# Designing a minibinder against the tor operon response regulator inhibitor

A phenylalanine projects from a helical stretch of our target, the response regulator inhibitor for the tor operon of Enterobacteriaceae. To one side of its ring lies a patch of nonpolar residues beside a short loop; to the other, a run rich in arginine and lysine.

Target sequence: METMSTKQGRVNNDQLVDMKFITADSGMGDKWFYRLMSEGRFPRPIKLGRLSRWLAKDYYAWKDAQISNSAEEFEKRQREAFKRAEAKRSKHQKHVVGVA

Starting binder, 86 residues: SALMRAFQQFHRALMRALEVEGRKARRRGNHERSRRYFRYKAEMKRKFDEVERMQRDGANELALVAAINKVVQEQFAVYREIVDED

Here is the predicted structure of the unmutated complex.
Amino acid sequence: METMSTKQGRVNNDQLVDMKFITADSGMGDKWFYRLMSEGRFPRPIKLGRLSRWLAKDYYAWKDAQISNSAEEFEKRQREAFKRAEAKRSKHQKHVVGVA
Amino acid sequence: SALMRAFQQFHRALMRALEVEGRKARRRGNHERSRRYFRYKAEMKRKFDEVERMQRDGANELALVAAINKVVQEQFAVYREIVDED
């Protein structure tokens, strides 16, 4: 069953979600999340007996951070690439002017 | 999104660099480099267009980020090659 508890938006921040919800929402497998938890890179669950649950707000904060971190890393690499290209052009132009 | 805007911006810069440097190589008689750069341009455009199609089709947000990151690795490699050969 692919039906979610919400229509399009996020569930209420105070609601609990399970791993089935998380894998469906994220598109990632449960083994990936268990590895992240063991590395301290995903929120720890609330244990309700044998059941594992997460606050929806903690899951969404993690998800938003992953997207934001990817953007930041890419923008940093982009700036470095453009800076390298500009530095090379400046050395070429400076060298020609200095000889004249 | 911020990531998608940055991805599109770098794509445009890469396409311009490949066009400019490919035409320059052709004018200078370096036909191997010219053909290689125009081949890169076509290949990178196909990969970029596939990511945009994924976005239009409503792909999962983390899946879209993963696809962008994969294409970005190739974009940086090609961009670096152009800069180093200039």
């Amino acid at each position: 069953m692919e039906t979610m508890s919400t229509k399009q938006g996020r569930v209420n921040n105070d609601q609990l979600v399970d791993m089935k919800f998380i894998t469906a929402d994220s598109g990632m497998g449960d083994k990936w999340f268990y590895r992240l938890m063991s590395e301290g890179r995903f929120p720890r669950p609330i244990k309700l007996g044998r059941l594992s649950r997460w606050l929806a707000k903690d899951y969404y904060a993690w998800k938003d951070a992953q997207i934001s971190n990817s953007a930041e890393e890419f923008e940093k690499r982009q700036r470095e690439a453009f800076k390298r290209a500009e530095a090379k052009r400046s050395k070429h132009q400076k060298h020609v002017v200095g000889v004249a | 999104s911020a990531l998608m805007r940055a991805f599109q911006q770098f794509h445009r810069a890469l396409m311009r660099a490949l066009e400019v440097e490919g035409r320059k190589a052709r004018r200078r008689g370096n036909h191997e480099r010219s053909r290689r750069y125009f081949r890169y341009k076509a290949e990178m455009k196909r990969k970029f267009d596939e990511v945009e199609r994924m976005q239009r089709d409503g792909a999962n947000e983390l899946a879209l980020v993963a696809a962008i990151n994969k294409v970005v690795q190739e974009q940086f490699a090609v961009y670096r090659e152009i800069v180093d050969e200039d």

That phenylalanine is the target's F74, and the binder surrounds it with side chains from helices 1 and 3. All structures and binding effects here are computed rather than measured, reflecting a model's judgment of each predicted interface. Each mutant is compared with its parent, the best design so far.

## 1. E61L

Binder E61, in helix 3, rests against target I67. What happens when leucine replaces it?

Prediction: Binding is computed to be weaker, so E61 stays. The mutant cannot be placed reliably on the target, leaving no contacts to interpret. Possibly this position needs an acid more than added hydrophobic surface.

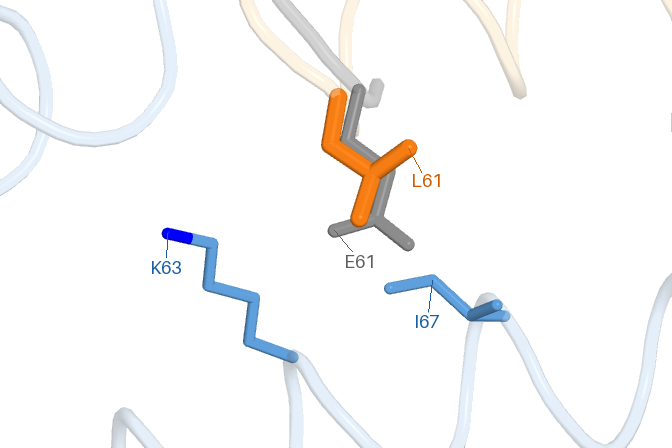
E61L near target K63 and I67, with the old side chain gray, the new one orange and target residues blue. Each close-up shows one of several predicted models, with close polar atoms joined by dashes; a bond that most other predictions lack is treated as absent in the text.

## 2. R80D/D86M

Binder R80, in helix 3, sits near the equally positive target R84, while terminal D86 grazes target K88. How do aspartate at 80 and methionine at 86 fare?

Prediction: The pair is computed to be favorable and becomes the parent. D80 forms a salt bridge with target R84, and M86 brushes target A85, K88 and R89. Elsewhere, binder F7 meets target F74, binder Q9 hydrogen-bonds to target Q78, and binder E61 pairs with target R10. Turning repulsion into attraction is a plausible cause, though this mutant cannot separate the mutations.

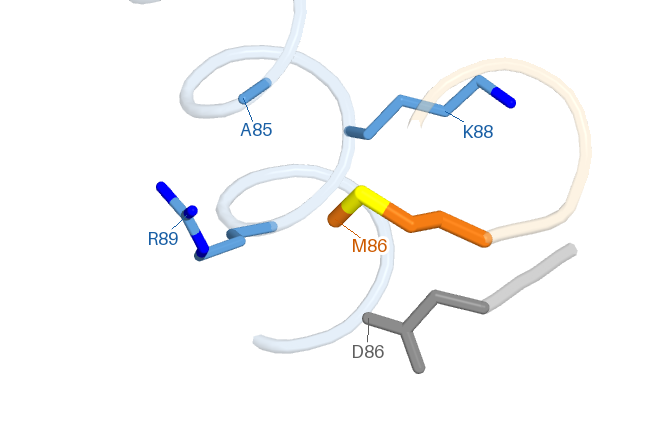
D86M with target A85, K88 and R89.

## 3. L3I

Binder L3, in helix 1, lies against target S70, A71 and F74. Does its isomer, isoleucine, behave differently?

Prediction: Modelled binding is about the same, and L3 is retained. I3 reaches target S70 and A71 but not F74. Binder E61 also parts from target R10 and D64, and binder L62 from target K63. Position 3 apparently tolerates a change in branching.

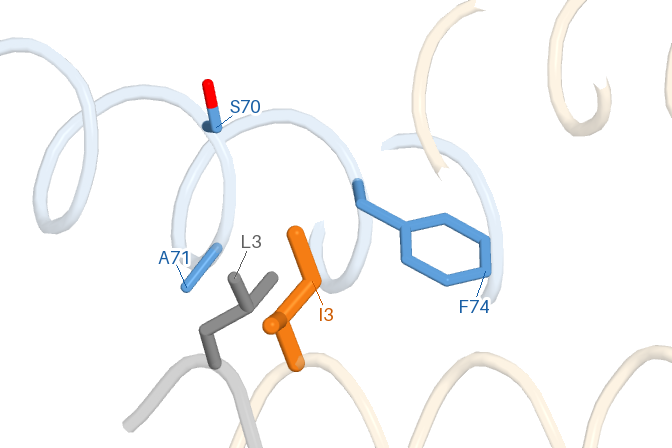
L3I beside target S70, A71 and F74.

## 4. E61D

Binder E61 now forms salt bridges with target R10 and K63, touches I67 and lies near the target's acidic D64. What does a shorter acid do?

Prediction: The mutation is computed to be roughly neutral, so the parent stands. D61 keeps target K63 and I67 but leaves R10 and D64, and binder N60 loses its hydrogen bond to target D25. Taken with E61L, this suggests that charge matters more than length here.

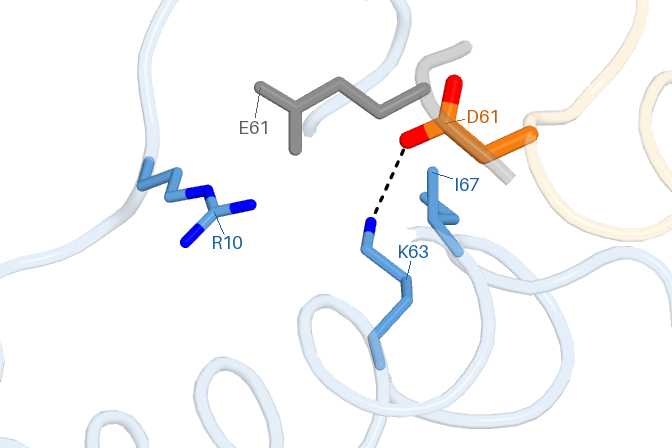
E61D among target R10, K63 and I67.

## 5. D57P

Binder D57, in helix 2, has no lasting contact with the target. What follows from a proline there?

Prediction: Computed binding hardly moves, and the proline is not adopted. P57 likewise makes no steady contact. Binder N60 gains a hydrogen bond to the target's S26 backbone, while binder E61 leaves target R10 and D64. Proline often disrupts helices, but may be tolerated this close to a loop.

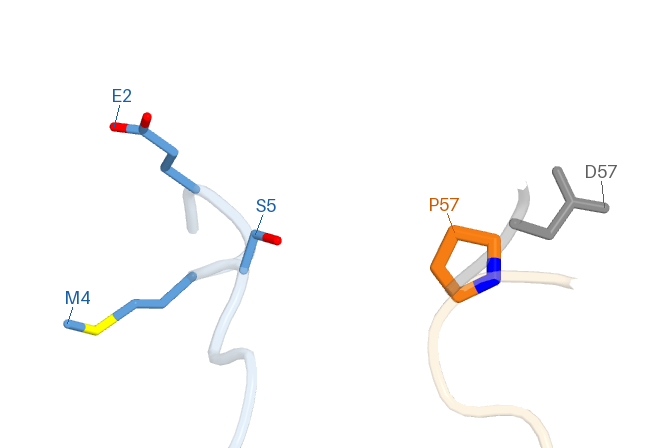
D57P with target E2, M4 and S5.

## 6. F10A/N60W

Binder F10, in helix 1, contacts target F74, Q78 and F82, and the binder's loop residue N60 hydrogen-bonds to the backbone of target D25. What if the first shrinks to alanine and the second grows to tryptophan?

Prediction: Predicted binding is weaker, and neither mutation is kept. A10 only grazes target Q78, while W60 lies across target A24, D25 and S26 without the hydrogen bond. Binder Q9, E61 and L62 lose their respective contacts with target Q78, R10 and K63. Lost aromatic packing, a bulky loop residue or both could be responsible.

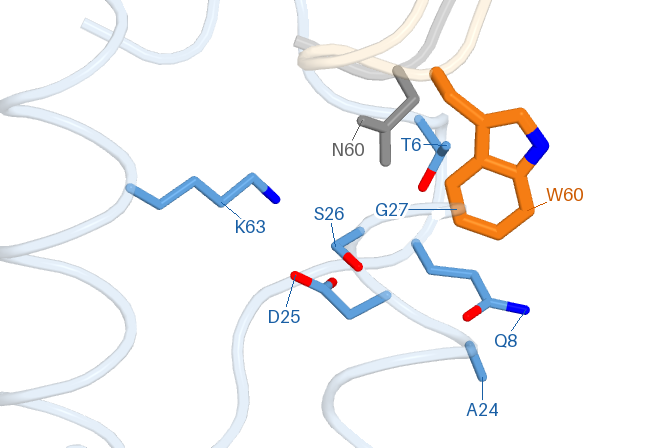
N60W with nearby target residues, including A24, D25, S26 and G27.

## 7. N60G

The parent's N60 still bonds to the backbone of target D25. What is the effect of removing its side chain?

Prediction: Predicted binding is far stronger, making this the new parent. G60 merely skims target D25, S26 and G27. However, binder L62 gains a backbone-to-backbone hydrogen bond with target S26 and settles against target M28 and W32. Binder F7 leaves target F74, and binder E61 leaves target R10 and D64. Glycine's small size and backbone freedom probably let the start of helix 3 seat more closely.

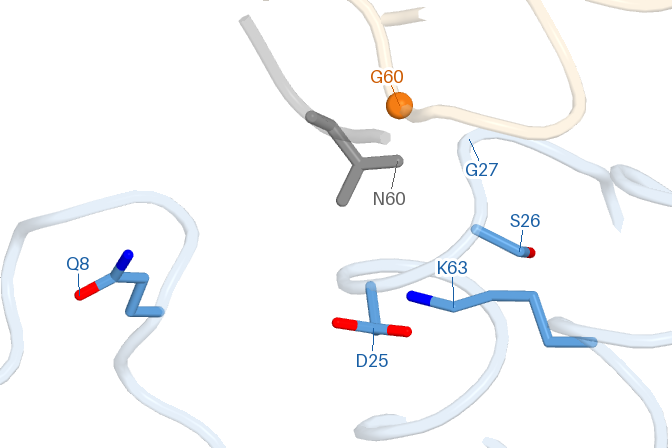
N60G near target Q8, D25, S26, G27 and K63.

## 8. G60S/M86D

Binder G60 skims target D25 through G27, and binder M86 now leans on target K88 and R89. How does serine at 60 perform alongside aspartate at 86?

Prediction: The combination is computed to be strongly unfavorable and is dropped. S60 hydrogen-bonds to the target's S26 backbone, but binder L62 loses both its bond and its packing with that residue. D86 scarcely reaches target K88, and binder E61 loses its salt bridge to target K63. New contacts from binder V65 and N69 to target I67 and S70 do not compensate. Serine may unseat helix 3, although the mutations are not separated here.

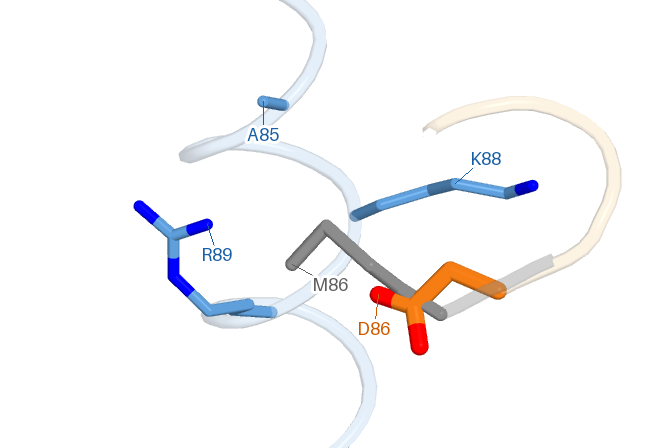
M86D alongside target A85, K88 and R89.

## 9. V72G

Binder V72, midway along helix 3, touches target F74. What happens with glycine in its place?

Prediction: Modelled binding is stronger, and V72G joins the parent. G72 hardly meets the ring, but helix 1 gains contacts: binder A6 makes a backbone hydrogen bond to target Q78, and binder F7 and F10 reach target F74 and A81, respectively. Binder Q73, F76 and M86 give up contacts with target R77, A81 and R89. Glycine usually costs helix stability, so the gain may come from room for the binder to repack around the ring.

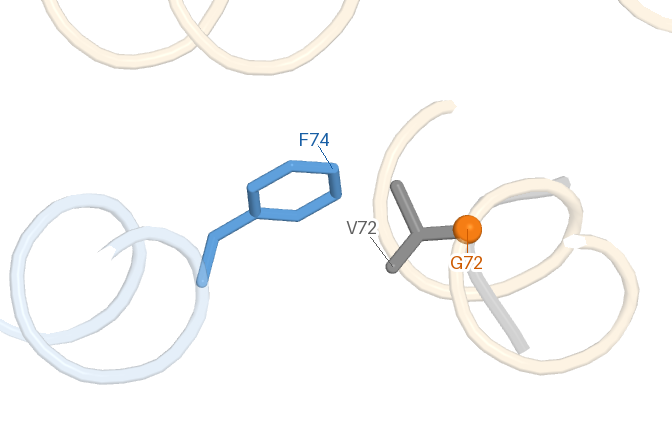
V72G next to target F74.

## 10. M86D

In this parent, M86 rests on target K88 and makes a backbone hydrogen bond to target H92. What does aspartate do on its own?

Prediction: Expected binding is essentially unchanged, so M86 remains. D86 only brushes target K88, which binder V83 now packs against. This points to G60S as the main liability in mutant 8, and R80D as the main benefit in mutant 2, though the parents differ.

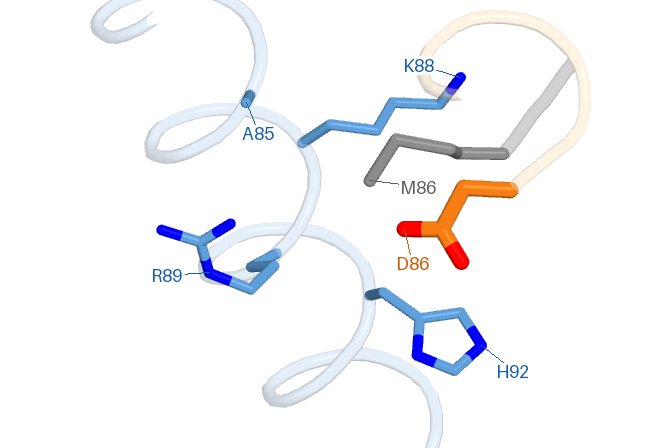
M86D with target A85, K88, R89 and H92.

## 11. F7M/F76Y

Binder F7 touches target F74 from helix 1, while binder F76 contacts target F74, R77 and Q78 from helix 3. How do methionine at 7 and tyrosine at 76 compare?

Prediction: Together they are computed to be unfavorable, and both phenylalanines stay. M7 still meets target F74. Y76 keeps target F74 and R77 and hydrogen-bonds to the F74 backbone, but leaves Q78. The backbone bonds from binder A6 to target Q78 and binder M86 to target H92 disappear. Packing around the ring may be disturbed, but neither mutation can be singled out.

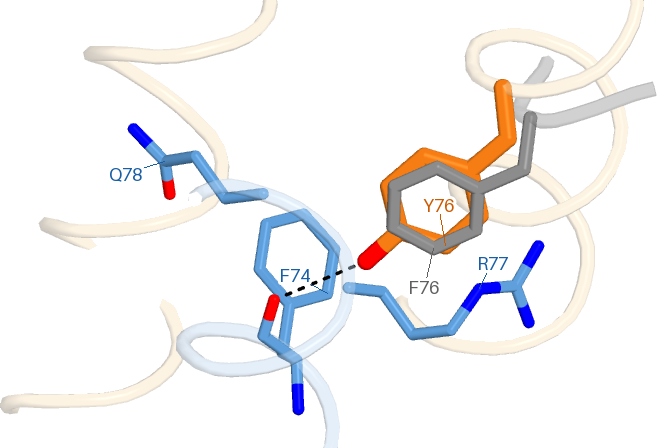
F76Y against target F74, R77 and Q78.

## 12. Q9Y/M86E

Binder Q9, in helix 1, hydrogen-bonds to target Q78, and binder M86 contacts target K88 and H92. What comes of tyrosine at 9 with glutamate at 86?

Prediction: Computed binding stays level, and the parent is retained. Y9 lies against target F82, E86 forms a salt bridge with target R89, and binder V83 adds packing with target K88. These positions seem to exchange one set of contacts for another of similar worth.

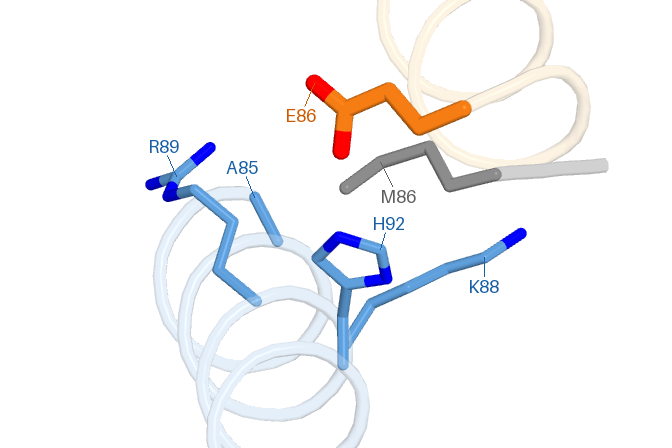
M86E near target A85, K88, R89 and H92.

## 13. L62D/A63F

Early in helix 3, binder L62 nestles among target S26, M28, W32, W62, K63 and I67, while binder A63 touches target G27. Both bond backbone to backbone with target S26. What if they become aspartate and phenylalanine?

Prediction: Predicted binding is far weaker, and the pair is discarded. D62 contacts only target K63, forming a salt bridge as binder E61 loses its own. F63 finds no steady partner, and the bonds to target S26 are gone. Even binder A6 and F10 lose contacts with target Q78 and A81. A charge probably suits this nonpolar pocket poorly, and a large ring may not fit beside the target loop; either could explain the loss.

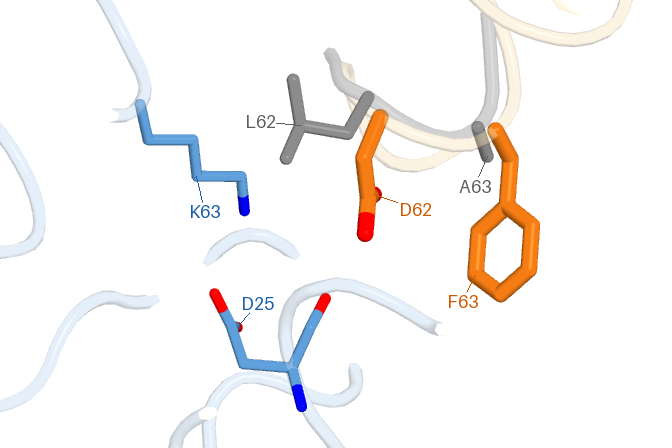
L62D/A63F with target D25 and K63, the old binder laid onto the new pose.

## 14. F10A

Binder F10 now spans target F74, Q78, A81 and F82. What does alanine alone do here?

Prediction: There is little change in modelled binding, and F10 is kept. A10 touches only target F74, and binder Q9 loses its bond to target Q78. The contacts do not explain why so much packing is dispensable. The result casts suspicion on N60W in mutant 6, although that had an earlier parent.

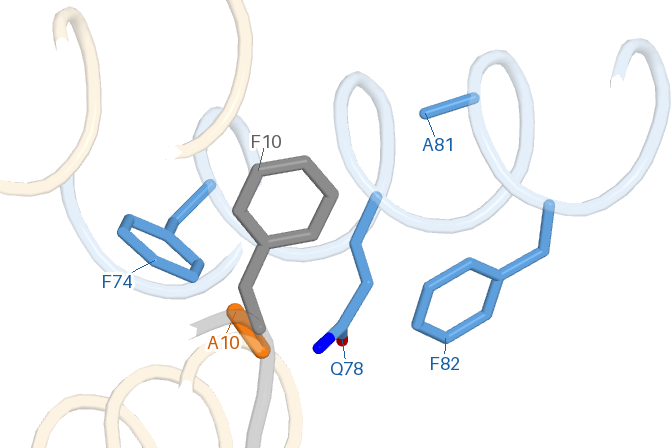
F10A facing target F74, Q78, A81 and F82.

## 15. V65H

Binder V65, in helix 3, lightly touches target I67 and S70. How does histidine fare there?

Prediction: The mutation is computed to be highly unfavorable, so V65 stays. H65 presses against target I67, and binder L3 loses target S70. These modest shifts do not account for so large an effect. Perhaps a bigger, polar ring is costly to accommodate between the helices.

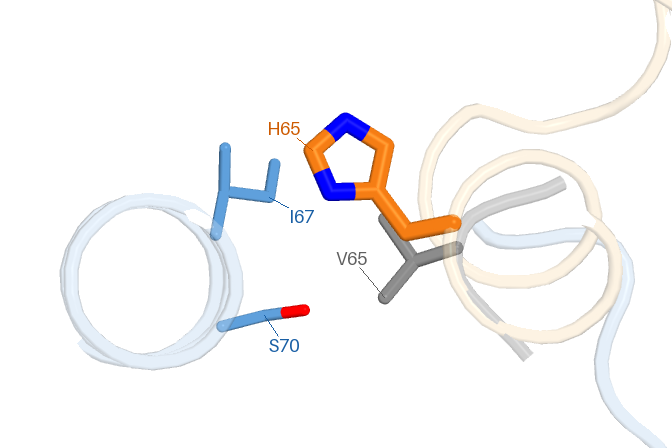
V65H beside target I67 and S70.

## 16. A6G/L62V

Binder A6, in helix 1, touches target F74 and bonds through its backbone to target Q78. Binder L62 occupies the pocket lined by target M28, W32, W62 and I67. What happens when they shrink to glycine and valine?

Prediction: Predicted binding is comparable, and the parent stands. G6 just grazes target F74 and Q78. V62 loses target I67 but keeps the other pocket contacts and the backbone bond to target S26, while binder N69 gains a hydrogen bond to target S70. A smaller nonpolar residue appears able to preserve the fit, at least in this pairing.

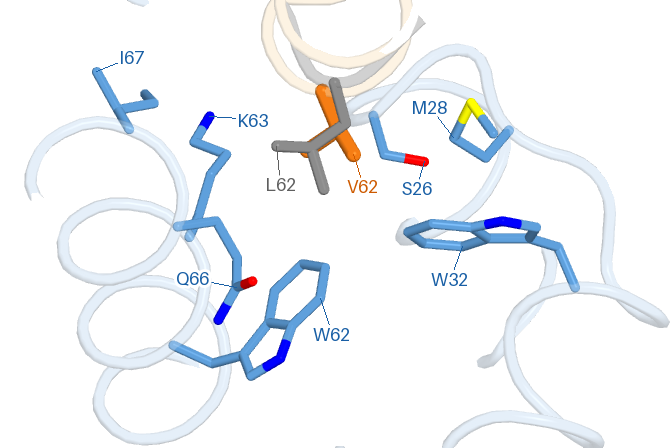
L62V among target S26, M28, W32, W62, K63, Q66 and I67.

## What this target wants from a binder

The best design overall is mutant 9, which carries N60G/V72G/R80D/D86M. Its predicted binding is far stronger than that of the start, and its interface is modelled with confidence.

Final sequence: SALMRAFQQFHRALMRALEVEGRKARRRGNHERSRRYFRYKAEMKRKFDEVERMQRDGAGELALVAAINKVGQEQFAVYDEIVDEM

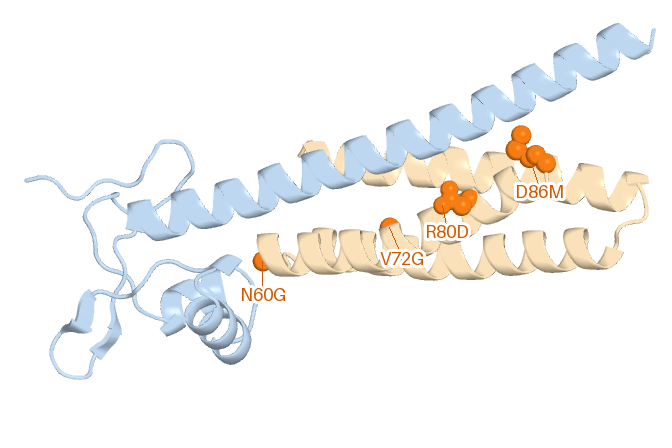
The whole final complex, with the target pale blue, the binder pale orange and side chains that differ from the start as orange spheres.

Near the target's S26, the predictions favor a close backbone approach. That means glycine at binder position 60, an acid of either length at 61 facing target K63, and an aliphatic side chain at 62 for target M28, W32 and W62. They also favor keeping binder A63 and V65 small and nonpolar.

Around target F74, the preferred design offers a nonpolar cradle of binder L3, A6, F7, F10, I68 and F76, with glycine leaving room at 72. Isoleucine at 3 and alanine at 10 are each tolerated. Farther along, binder Y79 and V83 cover target A85, and acids suit the basic stretch: binder D80 pairs with target R77 and R84, and binder D84 with target R84. Binder position 86 is permissive.

The predictions argue against leucine at binder position 61, histidine at 65 and probably a positive charge at 80. With less certainty about the individual mutations, they also discourage a side chain at 60, the pair L62D/A63F and the pair F7M/F76Y.